Antibody mutations against a Lactococcus phage head-tail adapter protein

Target, the Lactococcus phage head-tail adapter protein: MSVINLLETIAPDVKVVFKDKQNKTIIKWKQGFDTKILDPTFKFKKILTLDPERADYITVIVGD

Starting antibody Fv, with heavy and light chains each numbered sequentially: VH: EVQLVESGGGLVQPGGSLRLSCAASGFEFKYAFMHWVRQAPGKGLEWVASIYTYTGYTSYADSVKGRFTISADTSKNTAYLQMNSLRAEDTAVYYCARSGNDDDDFWKFYYMVYWGQGTLVTVSS VL: DIQMTQSPSSLSASVGDRVTITCRASQSVDDDYLAWYQQKPGKAPKLLIYSISTLQSGVPSRFSGSRSGTDFTLTISSLQPEDFATYYCQQLNFPPPYTFGQGTKVELK

The two are predicted to dock like this:
Amino acid sequence: MSVINLLETIAPDVKVVFKDKQNKTIIKWKQGFDTKILDPTFKFKKILTLDPERADYITVIVGD
Amino acid sequence: EVQLVESGGGLVQPGGSLRLSCAASGFEFKYAFMHWVRQAPGKGLEWVASIYTYTGYTSYADSVKGRFTISADTSKNTAYLQMNSLRAEDTAVYYCARSGNDDDDFWKFYYMVYWGQGTLVTVSS
Amino acid sequence: DIQMTQSPSSLSASVGDRVTITCRASQSVDDDYLAWYQQKPGKAPKLLIYSISTLQSGVPSRFSGSRSGTDFTLTISSLQPEDFATYYCQQLNFPPPYTFGQGTKVELK
């Protein structure tokens, strides 16, 4: 599953925090934001974990 | 401790060029919004340019489009503002600023949380 | 582009006064990304408030922000000696430009 696949499935206004494998925040995303800020390479990164436990945002760790 | 230090300001003639640097410490540049904001003597704040360092996405105020270029070197934790075709109205203190990125607060990612001390650019004959 | 019209341009006040500063946006927007800054002479701006009403860490609770339509308000409930400064609003709605208000200078009466 890739970043772009996730963005195609989540509802408007859903918040996502994307992190690298070192748990460093890459970007804080709200569904509906202008995708111009996203690099095509980032859109094809693999989702390694998806943690929905927080009420305010989903945490997603991405890899290559 | 996050710190931003601007350098490269000085006196330059109209039509000249100058390169400003913003050196960062206390955080990594890999995933940051960096901004330049200027303030003419006795005047208000004006946004100049922004870059998202991870993707290289850049944006510019209309007053500087085609003349100024923002860039970043993440290996040096430094942002730059290349200023060409300088005009008298470009005379200002230039601040760099950074988004909040390591905070639990989701929205700080989009606000100018950390500021440098500024560097003065004077464009005069 | 969204212009921010800030008022008043200056005001005089005494320690203990309630101070209100207003920024008006030229357009109504659904998600208003609005910040307030304090700037003292010779210093860089300091973030006070982000997301209209959220206090930045270390900012005293006498500062508050609010919204009514396209009007955004910074309030200082009881002015202190260290609050004499110039205040700016800024809208940060993506996509840029990220425009500032013209500033309000708060002076000792």

All structures and binding effects here are computed, not measured.

(1) Judged against the starting design, the heavy p.Tyr110Val candidate's predicted hold on the target is looser. In CDR-H3, Tyr110 packs against target Lys28 and Phe33 and hydrogen-bonds to the Lys28 backbone. With valine, no reliable binding pose emerges, plausibly because the short side chain cannot fill the ring's space.

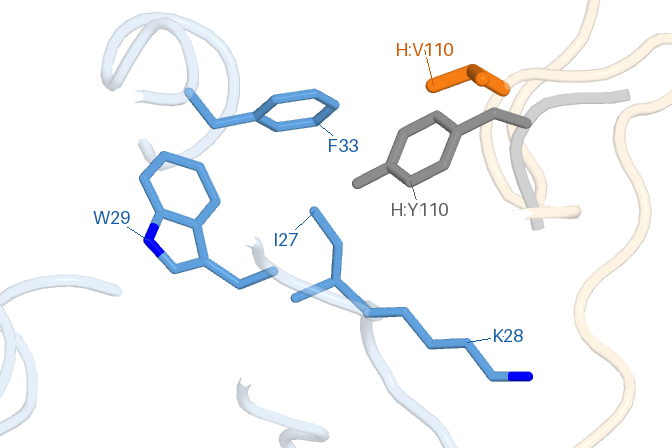
Heavy p.Tyr110Val near target Lys28 and Phe33, with the old side chain gray, the new one orange and target residues blue. Dashes in these pictures mark polar contacts in a single prediction; the discussion ignores those that don't recur across predictions.

(2) The computed consequence of heavy p.Asp102Gln is weakened binding. This CDR-H3 aspartate only grazes target Lys24, yet the candidate cannot be placed with confidence. An acid may suit the nearby lysines, but the contacts do not explain the loss.

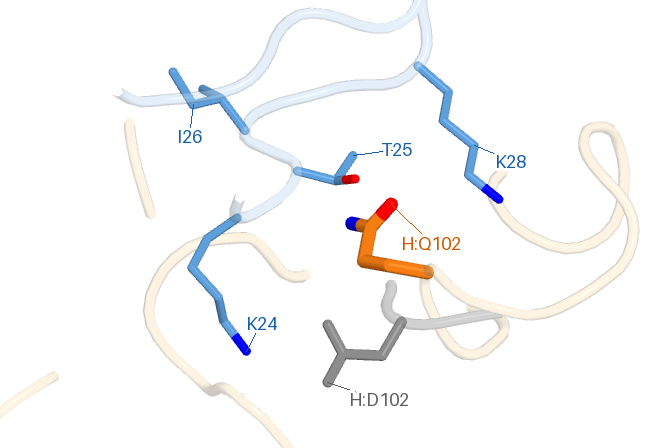
Heavy p.Asp102Gln near target Lys24 and Lys28.

(3) Heavy p.Tyr52Phe is predicted to be tighter than the running best. In CDR-H2, tyrosine hydrogen-bonds to the backbone of target Ile26 and packs against Ile27 and Ile37. Phenylalanine gives up the bond but packs against all three isoleucines. Although a few contacts disappear elsewhere, this hydrophobic patch appears to prefer a nonpolar ring. The mutation is carried forward.

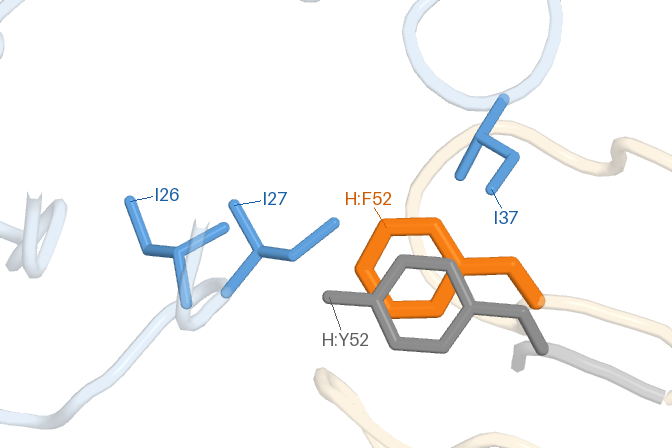
Heavy p.Tyr52Phe beside target Ile26, Ile27 and Ile37.

(4) One would expect the heavy p.Phe33Arg candidate to bind much more weakly than the running best. The CDR-H1 phenylalanine rests on target Ile27 and Ile37, and arginine yields no dependable pose. Burying a charge against these isoleucines is probably costly.

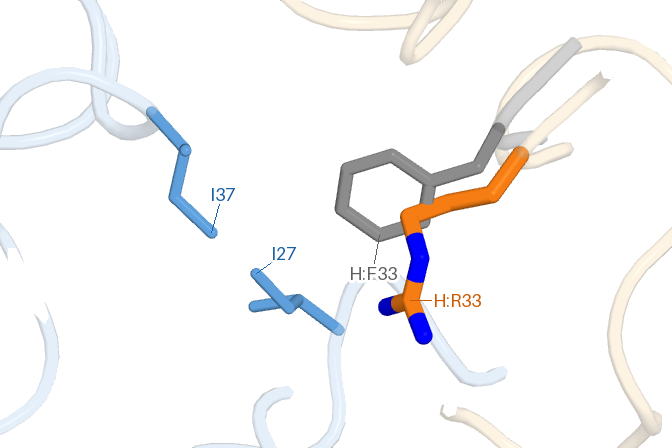
Heavy p.Phe33Arg beside target Ile27 and Ile37.

(5) With heavy p.Tyr31Thr, p.Phe33Leu and p.Tyr54Asp and light p.Asp31Leu, the predicted hold is far looser than the running best's. The three heavy rings cover target Asp20, Thr25, Ile26, Ile27, Ile37 and Phe42, while light Asp31 forms a salt bridge with target Lys30. The modelled complex becomes uncertain, and no single mutation can be blamed.

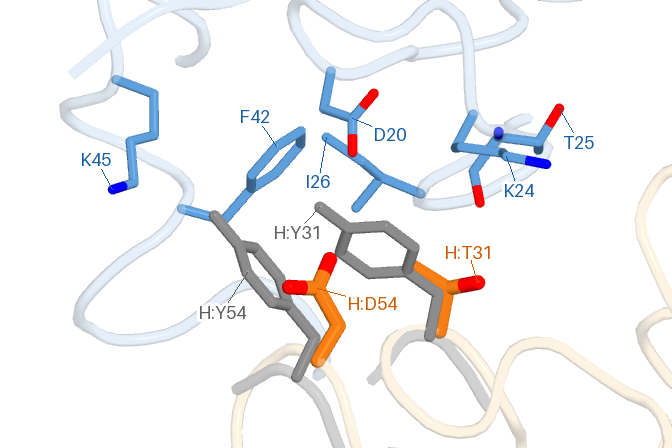
Heavy p.Tyr31Thr and p.Tyr54Asp laid onto the earlier pose, near target Asp20, Ile26 and Phe42.

(6) The computed consequence of heavy p.Tyr110Trp is preserved binding. Tryptophan keeps the hydrogen bond to the target's Lys28 backbone and the contact with Phe33, trading packing on Lys28 for Ile27 and Ile37. The site seems to accept a larger ring without rewarding it, and tyrosine stays.

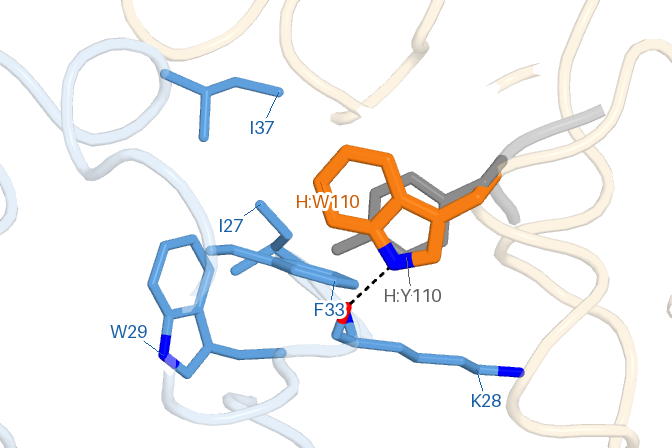
Heavy p.Tyr110Trp among target Ile27, Lys28, Phe33 and Ile37.

(7) Heavy p.Phe106Gln with p.Trp107Phe is predicted to be looser than the running best. In CDR-H3, Phe106 lies against target Lys15, Val17, Lys28, Trp29 and Tyr57, whereas glutamine just brushes Lys28. The new Phe107 takes over most of that surface but leaves target Lys30, which light Asp32 and Tyr33 now engage. One ring may be a poor substitute for two in this setting. Neither mutation is kept.

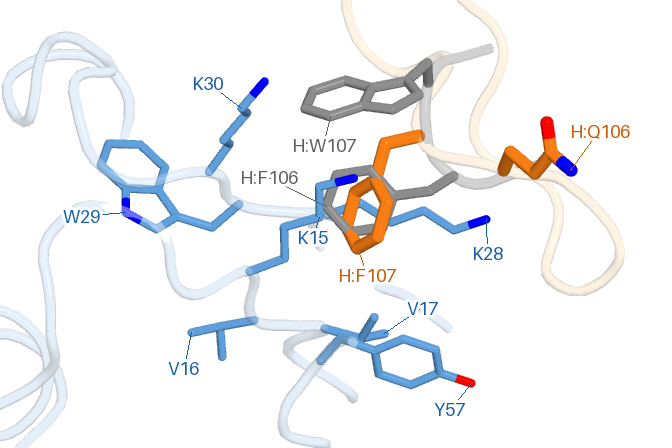
Heavy p.Phe106Gln and p.Trp107Phe near target Lys15, Val17, Lys28 and Tyr57.

(8) One would expect the heavy p.Asp105Tyr candidate to bind more weakly than the running best. The CDR-H3 aspartate hardly meets target Lys28. Tyrosine makes a backbone hydrogen bond to it, and light Phe94 gains contact with target Phe33. These gains do not explain the result, though losing a negative charge may matter.

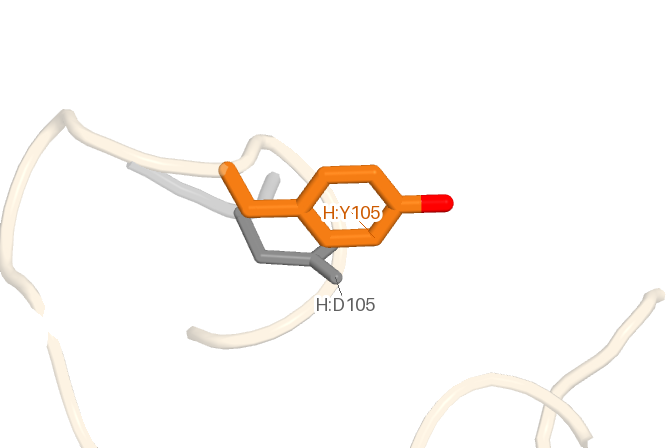
Heavy p.Asp105Tyr, with no target residue close enough to be drawn.

(9) Judged against the running best, the heavy p.Thr55Arg candidate's modelled hold is far looser. This CDR-H2 threonine hydrogen-bonds to the backbone of target Ile37 and packs against Leu38, both helical residues. Arginine exchanges those contacts for a salt bridge with target Asp39, and heavy Phe52 loses touch with Ile37. A close fit against the helix seems worth more than the charge pair.

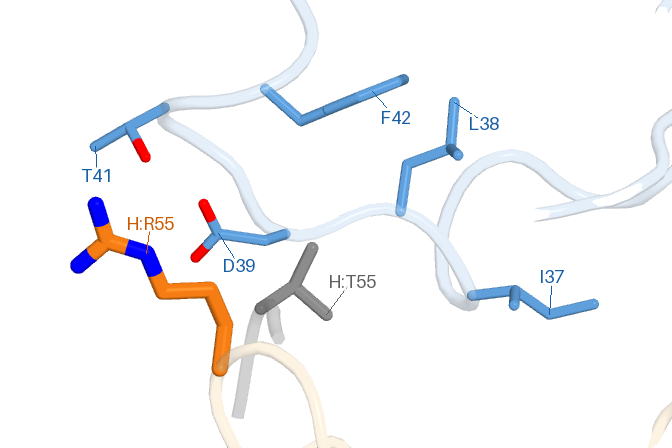
Heavy p.Thr55Arg beside target Ile37, Leu38 and Asp39.

(10) The predicted consequence of heavy p.Tyr31Lys is greatly weakened binding. In CDR-H1, tyrosine hydrogen-bonds to target Asp20 and packs against it, Thr25 and Ile26. Lysine could in principle pair with the aspartate, but no credible pose results. The ring's combination of flat surface and hydroxyl is probably what matters.

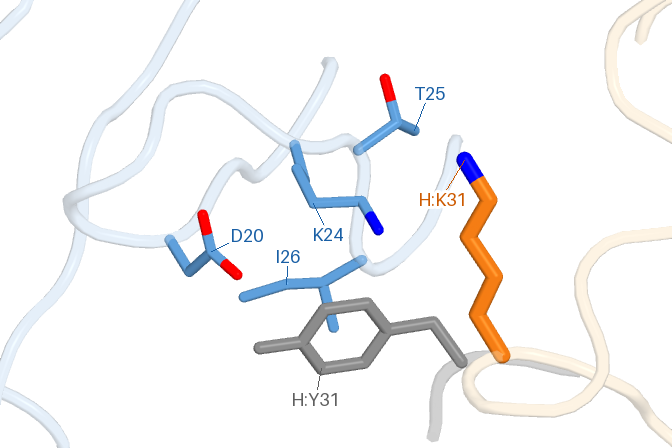
Heavy p.Tyr31Lys near target Asp20, Thr25 and Ile26.

(11) Heavy p.Tyr31Glu, p.Phe52Tyr, p.Tyr54Thr and p.Asn101Ser together are predicted to be much looser than the running best, and the pose is unresolved. Glutamate could repel target Asp20, threonine removes a ring from target Ile26 and Phe42, and tyrosine undoes the gain of candidate 3. Heavy Asn101 makes only a marginal contact with target Lys28. The individual costs cannot be separated.

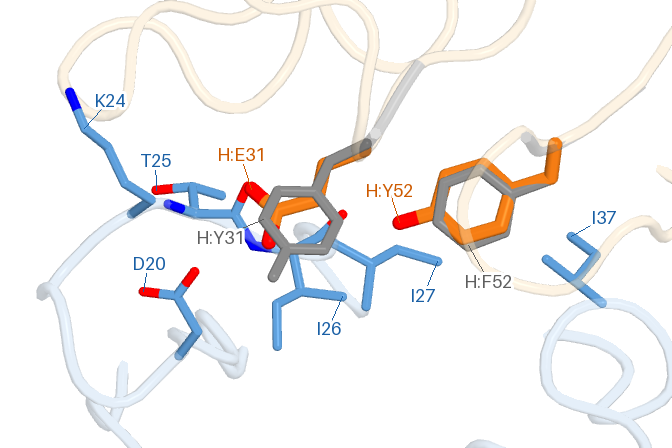
Heavy p.Tyr31Glu and p.Phe52Tyr laid onto the earlier pose, near target Asp20, Ile26, Ile27 and Ile37.

(12) One would expect the candidate with heavy p.Tyr31His and p.Asn101Asp and light p.Asp31Leu and p.Tyr33Asp to bind far more weakly than the running best. No trustworthy pose is found. Histidine may not reproduce tyrosine's fit at target Asp20, while CDR-L1 loses both the acid paired with target Lys30 and the ring against target Phe33. Any of the mutations could contribute.

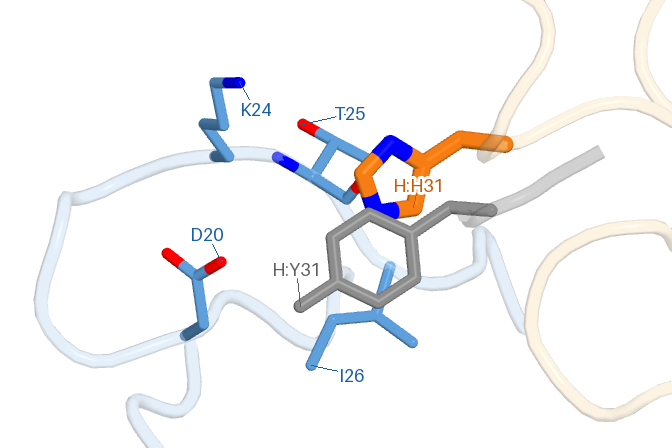
Heavy p.Tyr31His near target Asp20, Thr25 and Ile26.

(13) With heavy p.Tyr57Phe and p.Tyr110Arg, the computed hold is much looser than the running best's, and the placement is unreliable. Heavy Tyr57, in CDR-H2, packs against target Lys36 and Ile37, and phenylalanine retains its ring. Arginine is the likelier culprit, bringing positive charge beside target Lys28 and Phe33, but the pairing leaves this unproven.

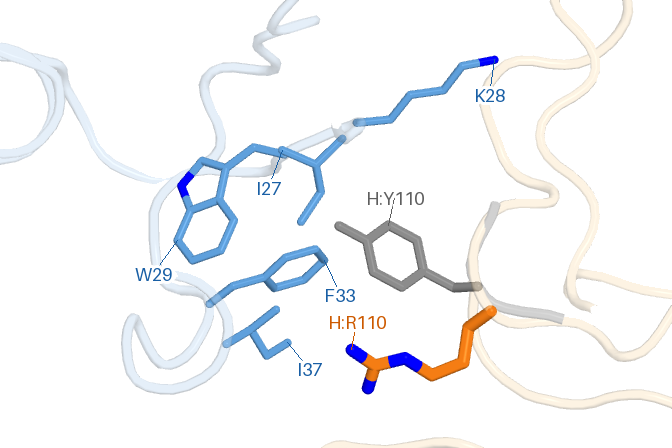
Heavy p.Tyr110Arg laid onto the earlier pose, near target Lys28 and Phe33.

(14) The predicted consequence of heavy p.Phe33Leu with p.Tyr54Ile is sharply weakened binding. The original rings meet target Ile27 and Ile37, and Ile26 and Phe42, respectively. Both replacements are hydrophobic, yet no convincing pose remains, suggesting that at least one site needs a ring's size or shape.

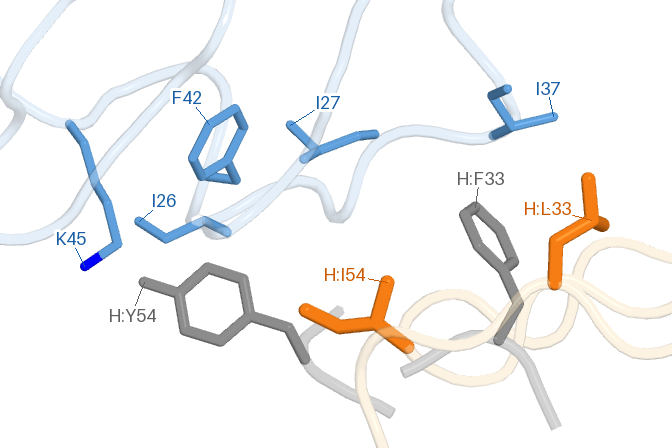
Heavy p.Phe33Leu and p.Tyr54Ile near target Ile26, Ile27, Ile37 and Phe42.

(15) Heavy p.Gly56Ser, p.Trp107Phe and p.Tyr110Phe with light p.Leu92Ala are predicted to be tighter than the running best. Heavy Phe107 keeps target Lys15 but releases Lys30. Heavy Phe110 keeps target Phe33 but loses its packing and hydrogen bond at Lys28, where heavy Asp103 and Asp105 gain backbone hydrogen bonds. Heavy position 56 and light position 92 have no lasting target contact before or after. Smaller rings may let CDR-H3 settle differently, but credit belongs to the group, and all four are carried forward.

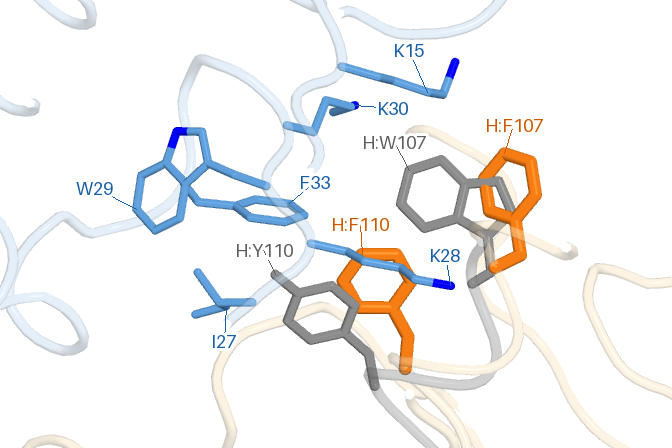
Heavy p.Trp107Phe and p.Tyr110Phe near target Lys15, Lys28, Lys30 and Phe33.

(16) One would expect the candidate with heavy p.Phe106Gln and light p.Ile52Leu to bind more tightly than the running best. Glutamine exchanges the ring's broad packing for a backbone hydrogen bond to target Lys28. Heavy Asn101 now bonds to the target's Ile26 and Lys28 backbone, heavy Asp103 and Asp105 release Lys28, and heavy Phe107 covers much of the vacated surface. The light mutation, in CDR-L2, has no steady target contact. Since Gln106 with Phe107 fares worse in candidate 7, their effect apparently depends on the other mutations present. Both new mutations are kept.

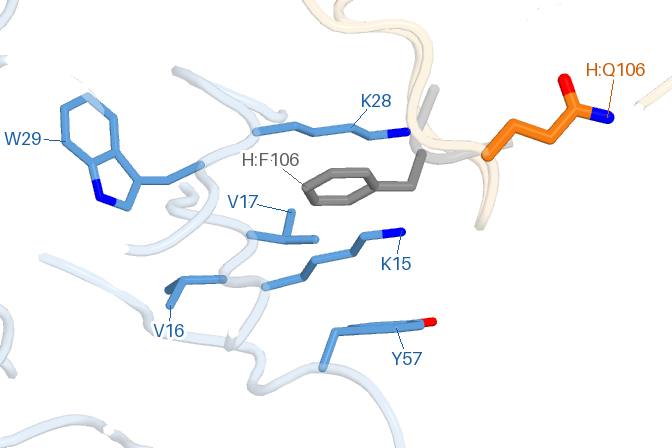
Heavy p.Phe106Gln near target Lys15, Val17, Lys28 and Tyr57.

(17) Judged against the running best, the heavy p.Tyr57Met candidate's predicted hold is far looser. Methionine retains target Ile37 but loses Lys36, while heavy Phe33 and Phe52 lose contact with target Ile27 and Ile37, respectively. The rigid tyrosine may brace the neighboring rings as well as cover the helix.

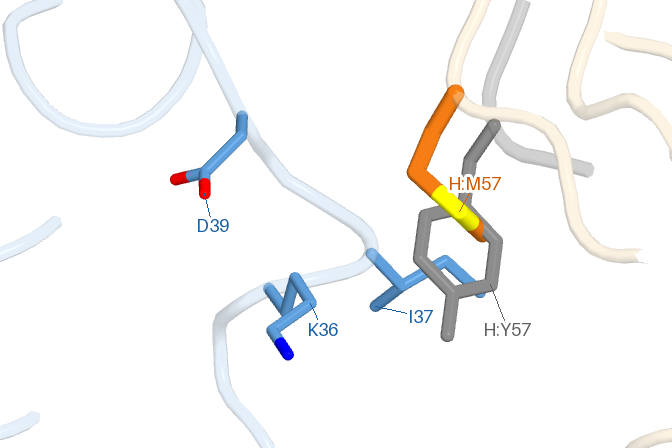
Heavy p.Tyr57Met beside target Lys36 and Ile37.

(18) The computed consequence of heavy p.Phe33Leu, p.Asn101Tyr and p.Phe107Tyr with light p.Tyr33Thr is greatly weakened binding, with no settled pose. The mutations remove rings from the target's isoleucine patch and Phe33, replace the asparagine bonded to its backbone, and add a hydroxyl near its Val17. Each is a plausible cost, but none is isolated.

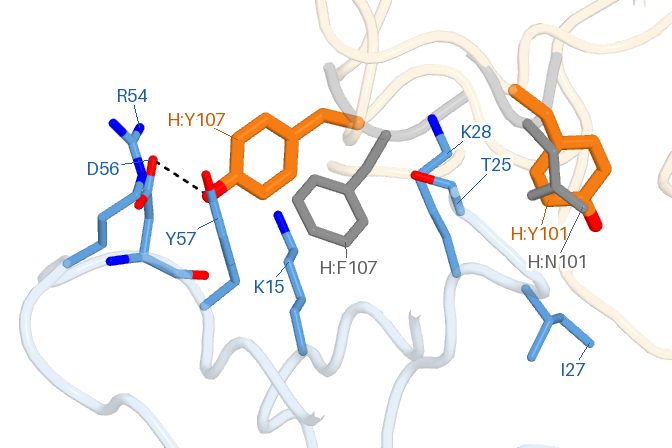
Heavy p.Asn101Tyr and p.Phe107Tyr near target Lys15, Ile27, Lys28 and Tyr57.

The best design overall is candidate 16, predicted to bind far better than the start and modelled with a confident interface. It carries heavy p.Tyr52Phe, p.Gly56Ser, p.Phe106Gln, p.Trp107Phe and p.Tyr110Phe, and light p.Ile52Leu and p.Leu92Ala.

Final sequence: VH: EVQLVESGGGLVQPGGSLRLSCAASGFEFKYAFMHWVRQAPGKGLEWVASIFTYTSYTSYADSVKGRFTISADTSKNTAYLQMNSLRAEDTAVYYCARSGNDDDDQFKFFYMVYWGQGTLVTVSS VL: DIQMTQSPSSLSASVGDRVTITCRASQSVDDDYLAWYQQKPGKAPKLLIYSLSTLQSGVPSRFSGSRSGTDFTLTISSLQPEDFATYYCQQANFPPPYTFGQGTKVELK

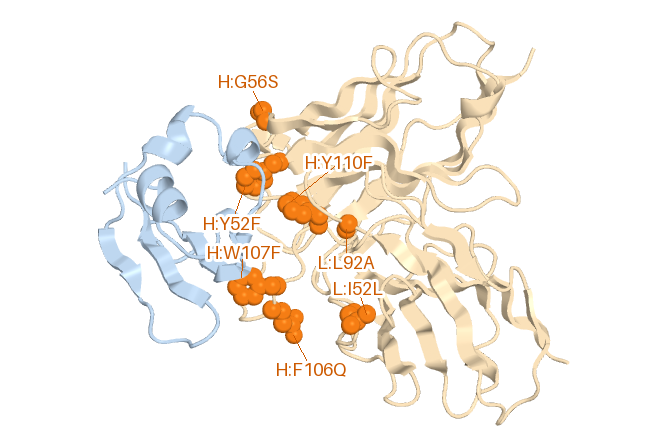
The whole final complex, with the target pale blue, the binder pale orange and side chains that differ from the start as orange spheres.

The predictions favor aromatic coverage of the target's Ile26, Ile27, Ile37 and Phe42, supplied by phenylalanine at heavy 33 and 52 and tyrosine at heavy 54 and 57. Alongside these, heavy Tyr31 provides a ring and a hydrogen bond at target Asp20, and a compact Thr55 bonds to the target helix. In CDR-H3, the favored design uses Phe107 against target Lys15, Val17, Lys28 and Tyr57, and Phe109 and Phe110 against target Phe33, which light Tyr33 and Phe94 also meet.

Polar contacts complete the modelled interface. Heavy Asn101 bonds to the backbone of the target strand at Ile26 and Lys28. Heavy Asp103, Asp104 and Asp105 pair with target Lys24, Lys28 and Arg54, and light Asp30 and Asp32 pair with target Lys30, although most of these residues are never varied alone.

The predictions disfavor replacing the rings at heavy 31, 33, 54, 57 or 110 with aliphatic or charged side chains, and giving up the acids at heavy 102 or 105. They also argue against a long basic residue at heavy 31 or 55, even with a target aspartate close by.